# Editing a minibinder against DksA

The target is the bacterial RNA polymerase-binding transcription factor DksA.

Target sequence: MTQDEARAALLKRQAELDEEDRISAEGRAPVTLQQDSVGRLSRMDAMQQQAMAQAQERRRAAERKRIEAALQRLDEGEWGYCVRCGDEIAEKRLEHDPSVASCVNCAAAA

Starting binder sequence: SNRERGERGAEAFLIELRALVANGASPDELVKLIIEFHREAKGYPKELVEEALAEAKERLAGMQ

In silico complex, binder last:
């Protein structure tokens, strides 16, 4: 995977995350008063769905930070090298996820 | 020649590495120097690169 390919893949993933955030925001509908008649069980289901949505939002935010850091490394000529030890990161690892910041050895030691 | 350029490049890298260590540089500063050497050393004889990086990795490991 070349640096140009990595940049394109990272920008594409960033746009996908932006679209996922937009769809998540648009998918929120006001809870209708008709569900109030089912009481505590409906309220518990809504709380579980909110918790899952918040967890997904946190997961997307964390991935966005990794992508932004990887794009910065591309700009600085440091992409493809481990931020902990400076070794080259295995090509298969970068092809799977071009946002990875560390080699397998440093990731395992964390 | 590529061999002579590689020998001078590896020597300069090790001199700078040792200076950073002596001046109390952070692990991040050593990592940046190692990355710069990887980029510069493309085309150097592999044994020269591996030898220089072995010292760099030892010093970095001693910081952690």
């Amino acid at each position: 995977m070349t640096q140009d390919e990595a940049r394109a893949a990272l920008l594409k993933r960033q746009a996908e995350l932006d679209e996922e955030d937009r769809i998540s925001a648009e998918g929120r509908a006001p809870v209708t008063l008709q569900q109030d008649s089912v009481g505590r069980l409906s309220r518990m289901d809504a709380m579980q769905q909110q918790a899952m949505a918040q967890a997904q939002e946190r997961r997307r935010a964390a991935e966005r930070k990794r992508i932004e850091a990887a794009l910065q490394r591309l700009d600085e000529g440091e992409w493809g090298y481990c931020v902990r030890c400076g070794d080259e990161i295995a090509e298969k690892r970068l092809e799977h996820d071009p946002s990875v910041a560390s080699c397998v050895n440093c990731a395992a030691a964390a | 020649s590529n061999r002579e350029r590689g020998e001078r490049g590896a020597e300069a890298f090790l001199i700078e590495l040792r200076a950073l260590v002596a001046n109390g540089a952070s692990p991040d500063e050593l990592v940046k120097l190692i990355i710069e050497f990887h980029r510069e050393a493309k085309g150097y004889p592999k044994e020269l690169v591996e030898e220089a990086l072995a010292e760099a990795k030892e010093r970095l490991a001693g910081m952690q």

All structures and binding outcomes here are computer predictions, not measurements.

## Helix 2 and its surroundings

Problem: The starting binder is the first template, the best design so far, against which a mutant is compared. What does H38T do in its helix 2?

Solution: H38T is predicted to be severely damaging. H38 rests against target Y81 and hydrogen-bonds to the backbone of target G86, whereas the mutant has no reliable bound arrangement. Short, branched threonine probably cannot reach that backbone.

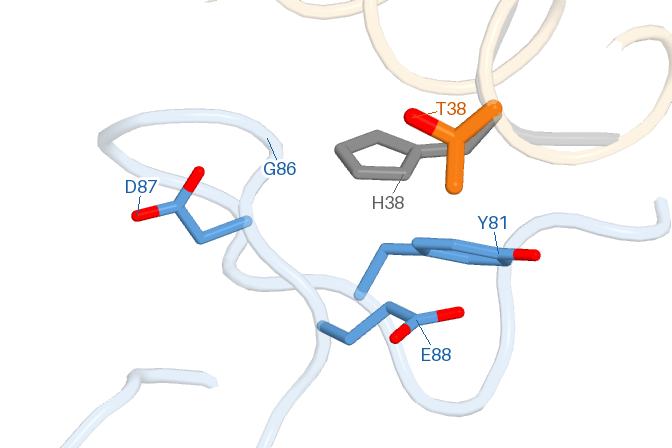
H38T laid onto the template's pose, with the old side chain gray, the new one orange and target Y81, G86, D87 and E88 blue. Throughout, dashed lines are the polar contacts of just the one model drawn; the text follows the consensus of the predictions, so the two can differ.

Problem: How does I35F fare, one helical turn away?

Solution: The prediction for I35F is strongly damaging. I35 nestles against target E78, Y81 and G86, but with phenylalanine the binder cannot be placed confidently. Both residues are hydrophobic, so the ring's bulk or shape is the likely difficulty.

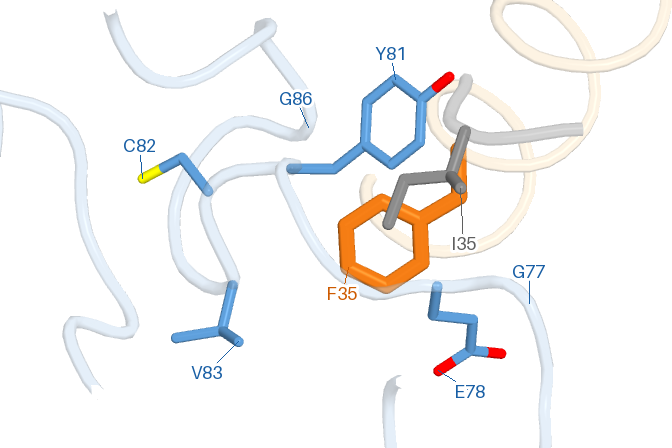
I35F with target E78, Y81 and G86.

Problem: What follows from R39L, further along helix 2?

Solution: R39L is predicted to be very damaging. R39 lies against target G77 and Y81 and hydrogen-bonds to the G77 backbone; the mutant yields no convincing complex. Leucine offers a nonpolar surface but no side-chain donor, which may explain the loss.

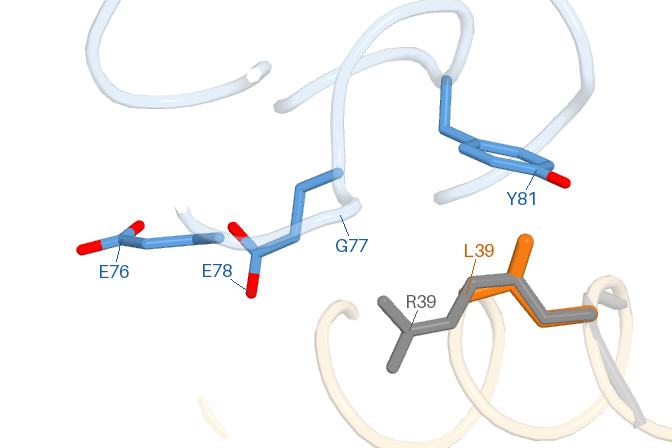
R39L on the template's pose, with target G77, E78 and Y81.

Problem: D28T removes a negative charge early in helix 2. What is the effect?

Solution: D28T is predicted to be advantageous, and this mutant becomes the template. Neither residue touches the target consistently, so the contacts do not explain the gain.

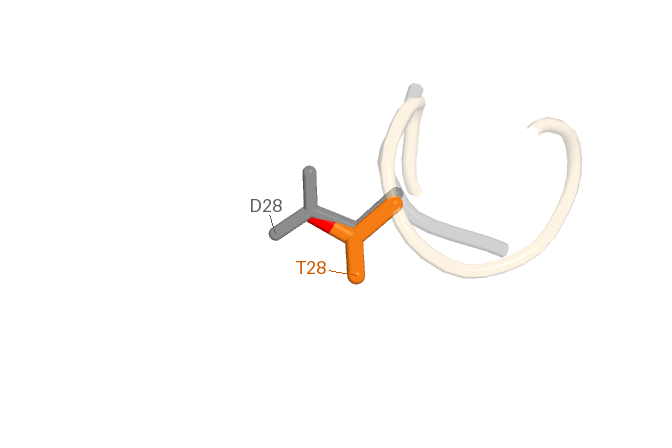
D28T, with no target residue near enough to draw.

Problem: How do V31I and R39V fare together in helix 2?

Solution: The pair is predicted to be severely damaging. In the template, V31 sits against target V83 and C85, while R39 bonds to the backbone of target G77. The mutant has no dependable placement. Isoleucine may crowd its site and valine cannot supply arginine's hydrogen bond, but their effects are not separated.

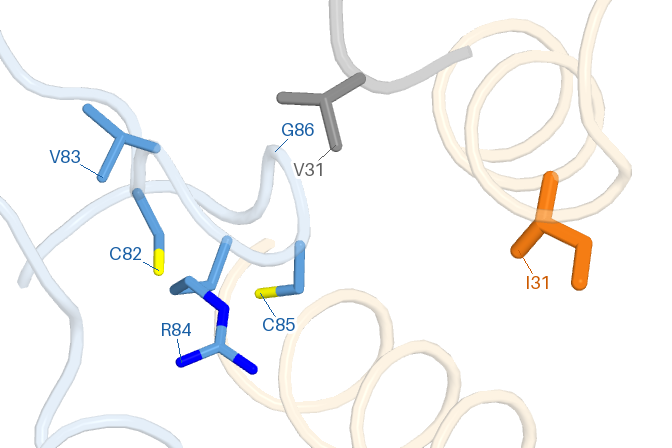
V31I on the template's pose, with target V83 and C85.

Problem: What happens when V31K and I35T make the same helix face more polar?

Solution: Together they are predicted to be highly damaging. The original side chains cover target V83, C85 and Y81, among others, and no trustworthy complex remains. Burying lysine's charge or threonine's hydroxyl there could be costly; either edit may be responsible.

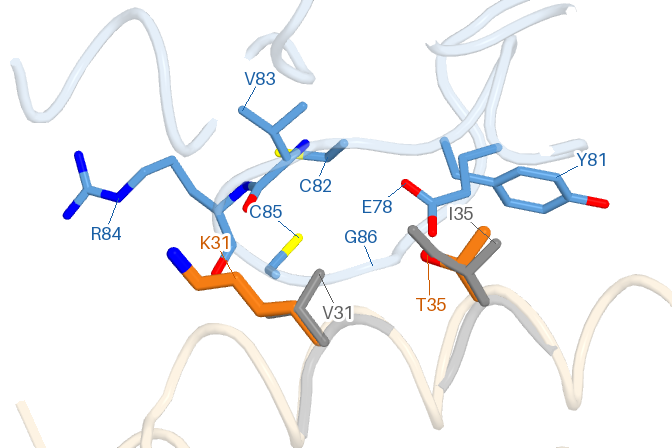
V31K and I35T on the template's pose, with target Y81, V83 and C85.

Problem: What do G43Y, in the loop after helix 2, and A54K, in helix 3, do together?

Solution: This combination is predicted to be damaging. Neither position holds a steady target contact before or after, leaving the result unexplained by the interface. Losing a flexible loop glycine might strain the binder, though A54K could also matter.

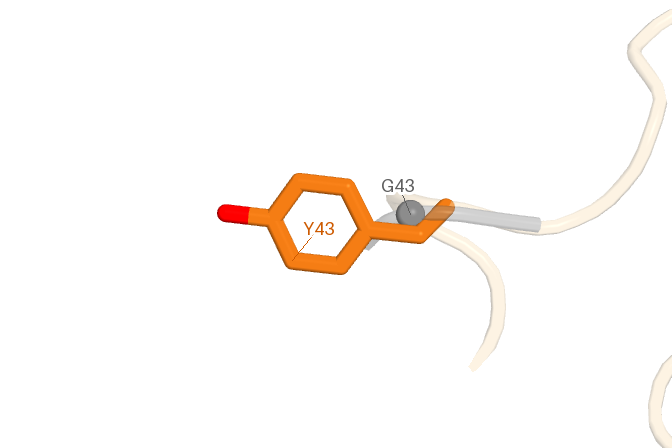
G43Y, with no target residue within drawing range.

## The center of the helix 2 face

Problem: How does I35Y, adding a ring with a hydroxyl, compare with the template?

Solution: I35Y is predicted to be strongly damaging. Isoleucine's fit against target E78, Y81 and G86 gives way to an uncertain placement. Alongside I35F, this suggests that aromatic rings fit poorly here.

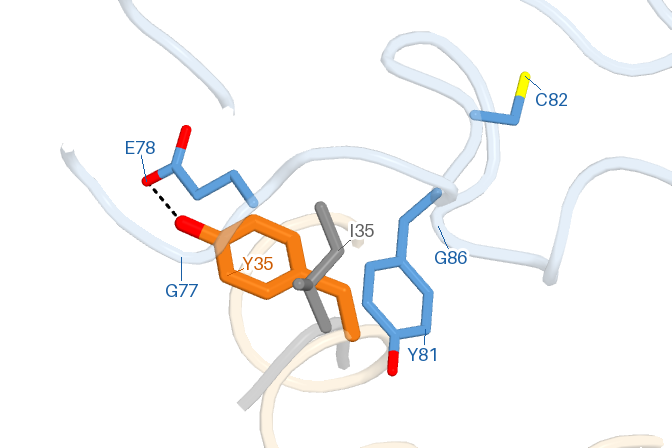
I35Y with target E78, Y81 and G86.

Problem: What comes of editing two neighbors, H38Y and R39Q?

Solution: A severely damaging effect is predicted. H38 and R39 both touch target Y81 and bond to the target backbone, at G86 and G77 respectively; the mutant finds no reliable position. Tyrosine and glutamine can also donate hydrogen bonds, so altered reach at either site may be at fault.

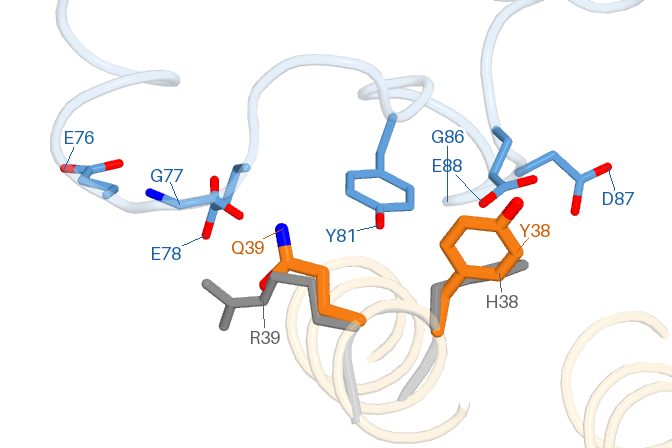
H38Y and R39Q on the template's pose, with target G77, Y81 and G86.

Problem: V31M lengthens a hydrophobic side chain. How does it fare?

Solution: V31M is predicted to be very damaging. Valine meets target V83 and C85, but methionine leaves the binding arrangement unresolved. The helix probably passes too close to this target loop for a long side chain.

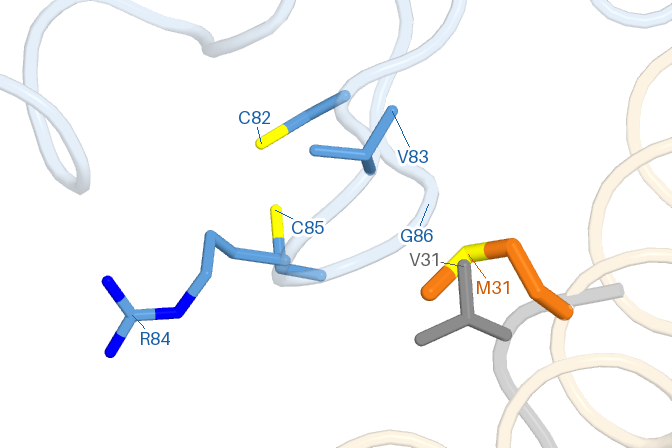
V31M with target V83, R84 and C85.

Problem: What results from H38E with Q64H, at the binder's C-terminus?

Solution: The prediction for this pair is highly damaging. Q64 only grazes target R84, while H38 engages target Y81 and G86, and the mutant gives no credible complex. Glutamate cannot donate to a backbone carbonyl and brings negative charge near target D87 and E88, making H38E the likelier, though unproven, cause.

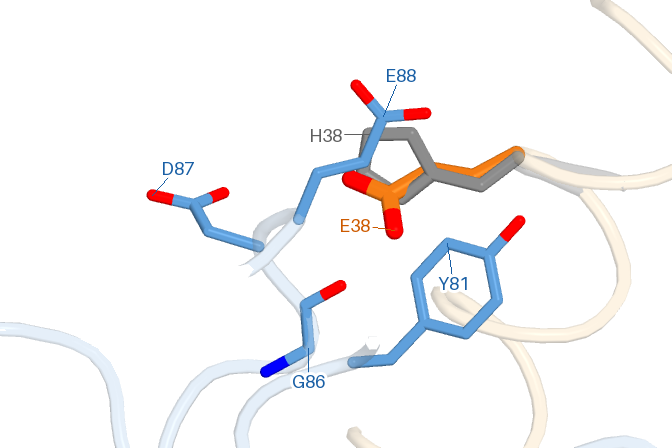
H38E on the template's pose, with target Y81, G86, D87 and E88.

## Helix 3 and the connecting loop

Problem: What does K57Y do in helix 3?

Solution: K57Y is predicted to be severely damaging. K57 forms a salt bridge with target D87, and the mutant cannot be positioned with confidence. Neutral tyrosine cannot replace that charge pairing, and its bulk may add to the cost.

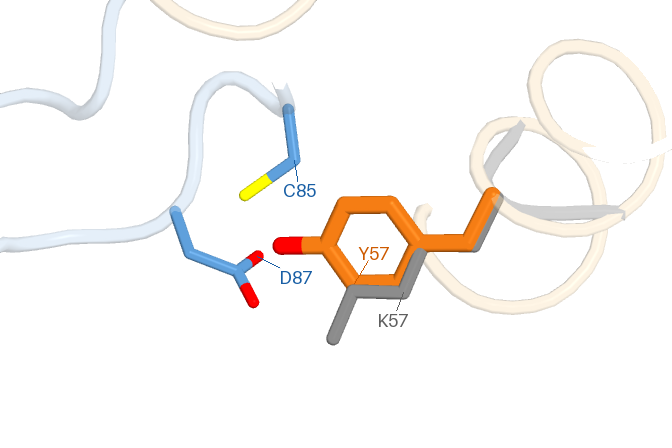
K57Y on the template's pose, with target C85 and D87.

Problem: How does I35L in helix 2 combine with K42L in the following loop?

Solution: These edits are predicted to be strongly damaging. The template has I35 against target E78, Y81 and G86, plus a salt bridge from K42 to target E88; the mutant has no well-defined interface. Altered branching at 35, lost charge at 42, or both could account for it.

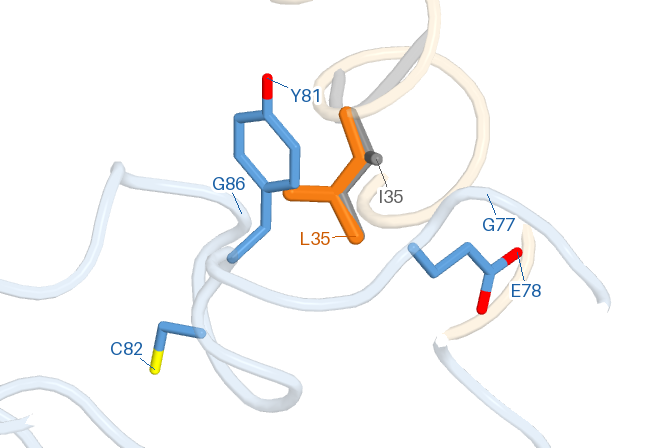
I35L on the template's pose, with target E78, Y81 and G86.

Problem: What is the effect of G62P, near the end of helix 3?

Solution: G62P is predicted to be advantageous and joins D28T in the template. Position 62 makes no lasting target contact either way, but binder Q64 gains a hydrogen bond to the backbone of target R84. Proline restricts the backbone and may steer the tail toward the target.

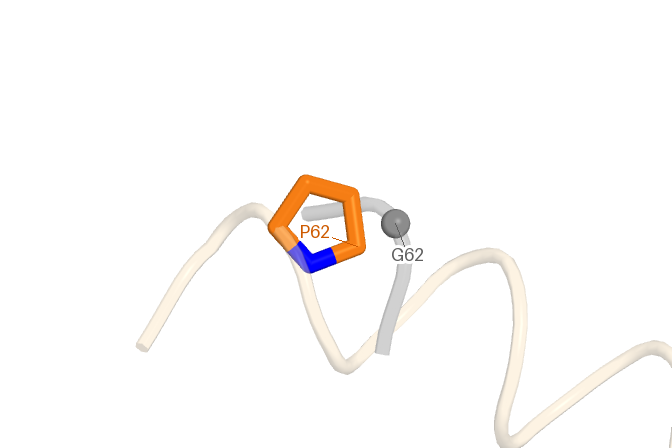
G62P, with no target residue close enough to show.

## Helix 2 along the target's loop

Problem: What happens with I34L in helix 2 and P62G, which restores glycine in helix 3?

Solution: The two are predicted to be very damaging. I34 leans on target G86, P62 has no steady partner, and the mutant's placement is unreliable. P62G undoes a favorable edit and leucine may fit differently, so I34L cannot be judged alone.

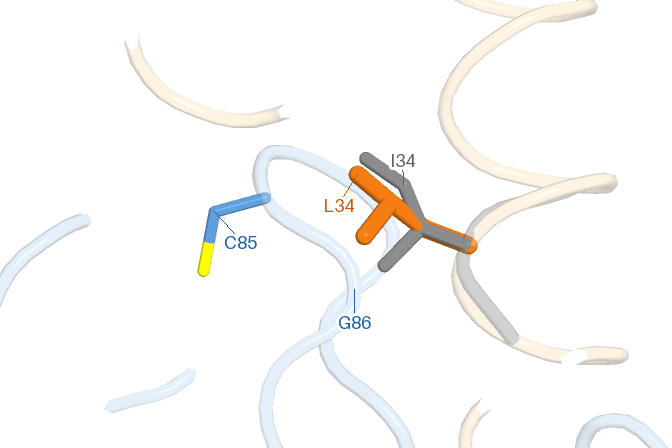
I34L with target C85 and G86.

Problem: How do two amides in helix 2, E36Q and H38N, fare?

Solution: The pair is predicted to be advantageous, and both enter the template. Like histidine, N38 touches target Y81 and hydrogen-bonds to the backbone of target G86. Position 36 still has no regular target contact, while binder K32 gains a salt bridge with target E76. Asparagine plausibly places a donor where histidine does, and E36Q may ease repulsion from this acidic surface, but neither earns separate credit.

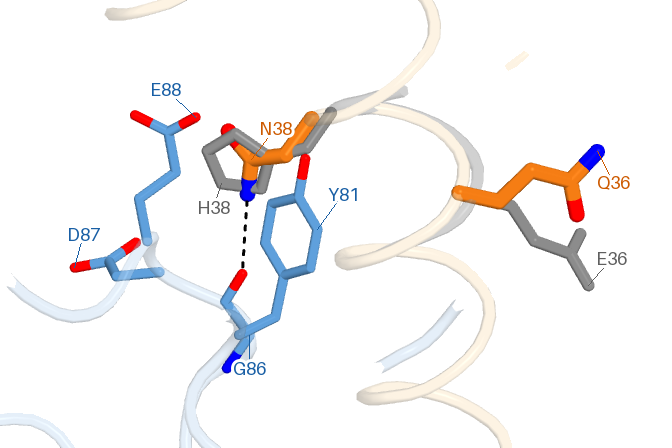
H38N and E36Q, with target Y81, G86, D87 and E88.

Problem: What does the smaller, polar side chain of V31S do?

Solution: V31S is predicted to be highly damaging. Serine trades valine's packing against target V83 and C85 for a hydrogen bond to the V83 backbone, and binder K32 loses its bridge to target E76. The new bond apparently cannot repay those losses.

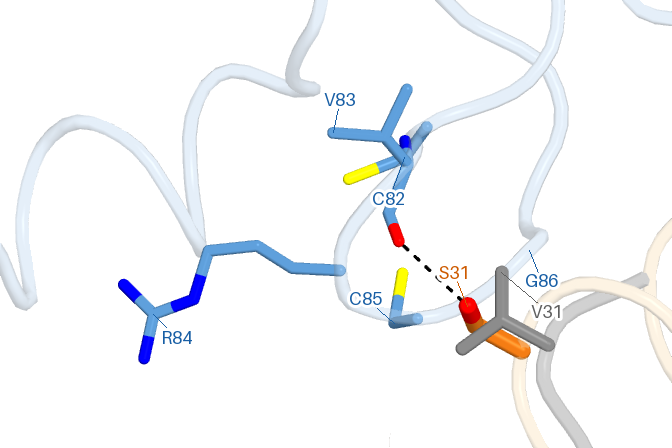
V31S with target V83, R84 and C85.

## The whole interface

The best design carries D28T, E36Q, H38N and G62P. Together these are predicted to be strongly advantageous over the start, with a confidently modelled interface.

Final binder sequence: SNRERGERGAEAFLIELRALVANGASPTELVKLIIQFNREAKGYPKELVEEALAEAKERLAPMQ

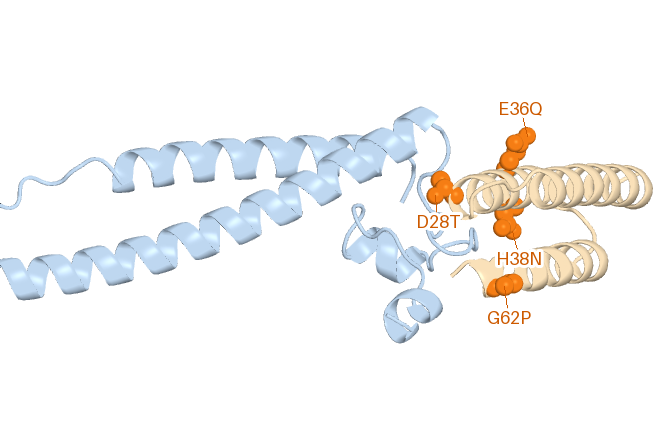
The final complex, with the target pale blue, the binder pale orange and side chains that differ from the start as orange spheres.

The predictions favor a helix fitted closely against target residues E76 to E88. At its center are the binder's branched hydrophobic residues: V31 against target V83 and C85, I34 against target G86, and I35 against target E78, Y81 and G86. Beside them, side chains should both touch target Y81 and hydrogen-bond to the target backbone, as asparagine or histidine does at 38 and arginine does at 39.

Around the edge, the predictions favor positive charge, with binder K32 pairing with target E76 and E78, and binder K42 with target E88. Lysine is also preferred to tyrosine at 57, although its salt bridge is not among the final contacts. Proline is favored at 62, where it accompanies a bond from binder Q64 to the backbone of target R84.

The clearest things to avoid, each predicted to be damaging alone, are methionine or serine at 31, aromatic rings at 35, threonine at 38, leucine at 39 and tyrosine at 57.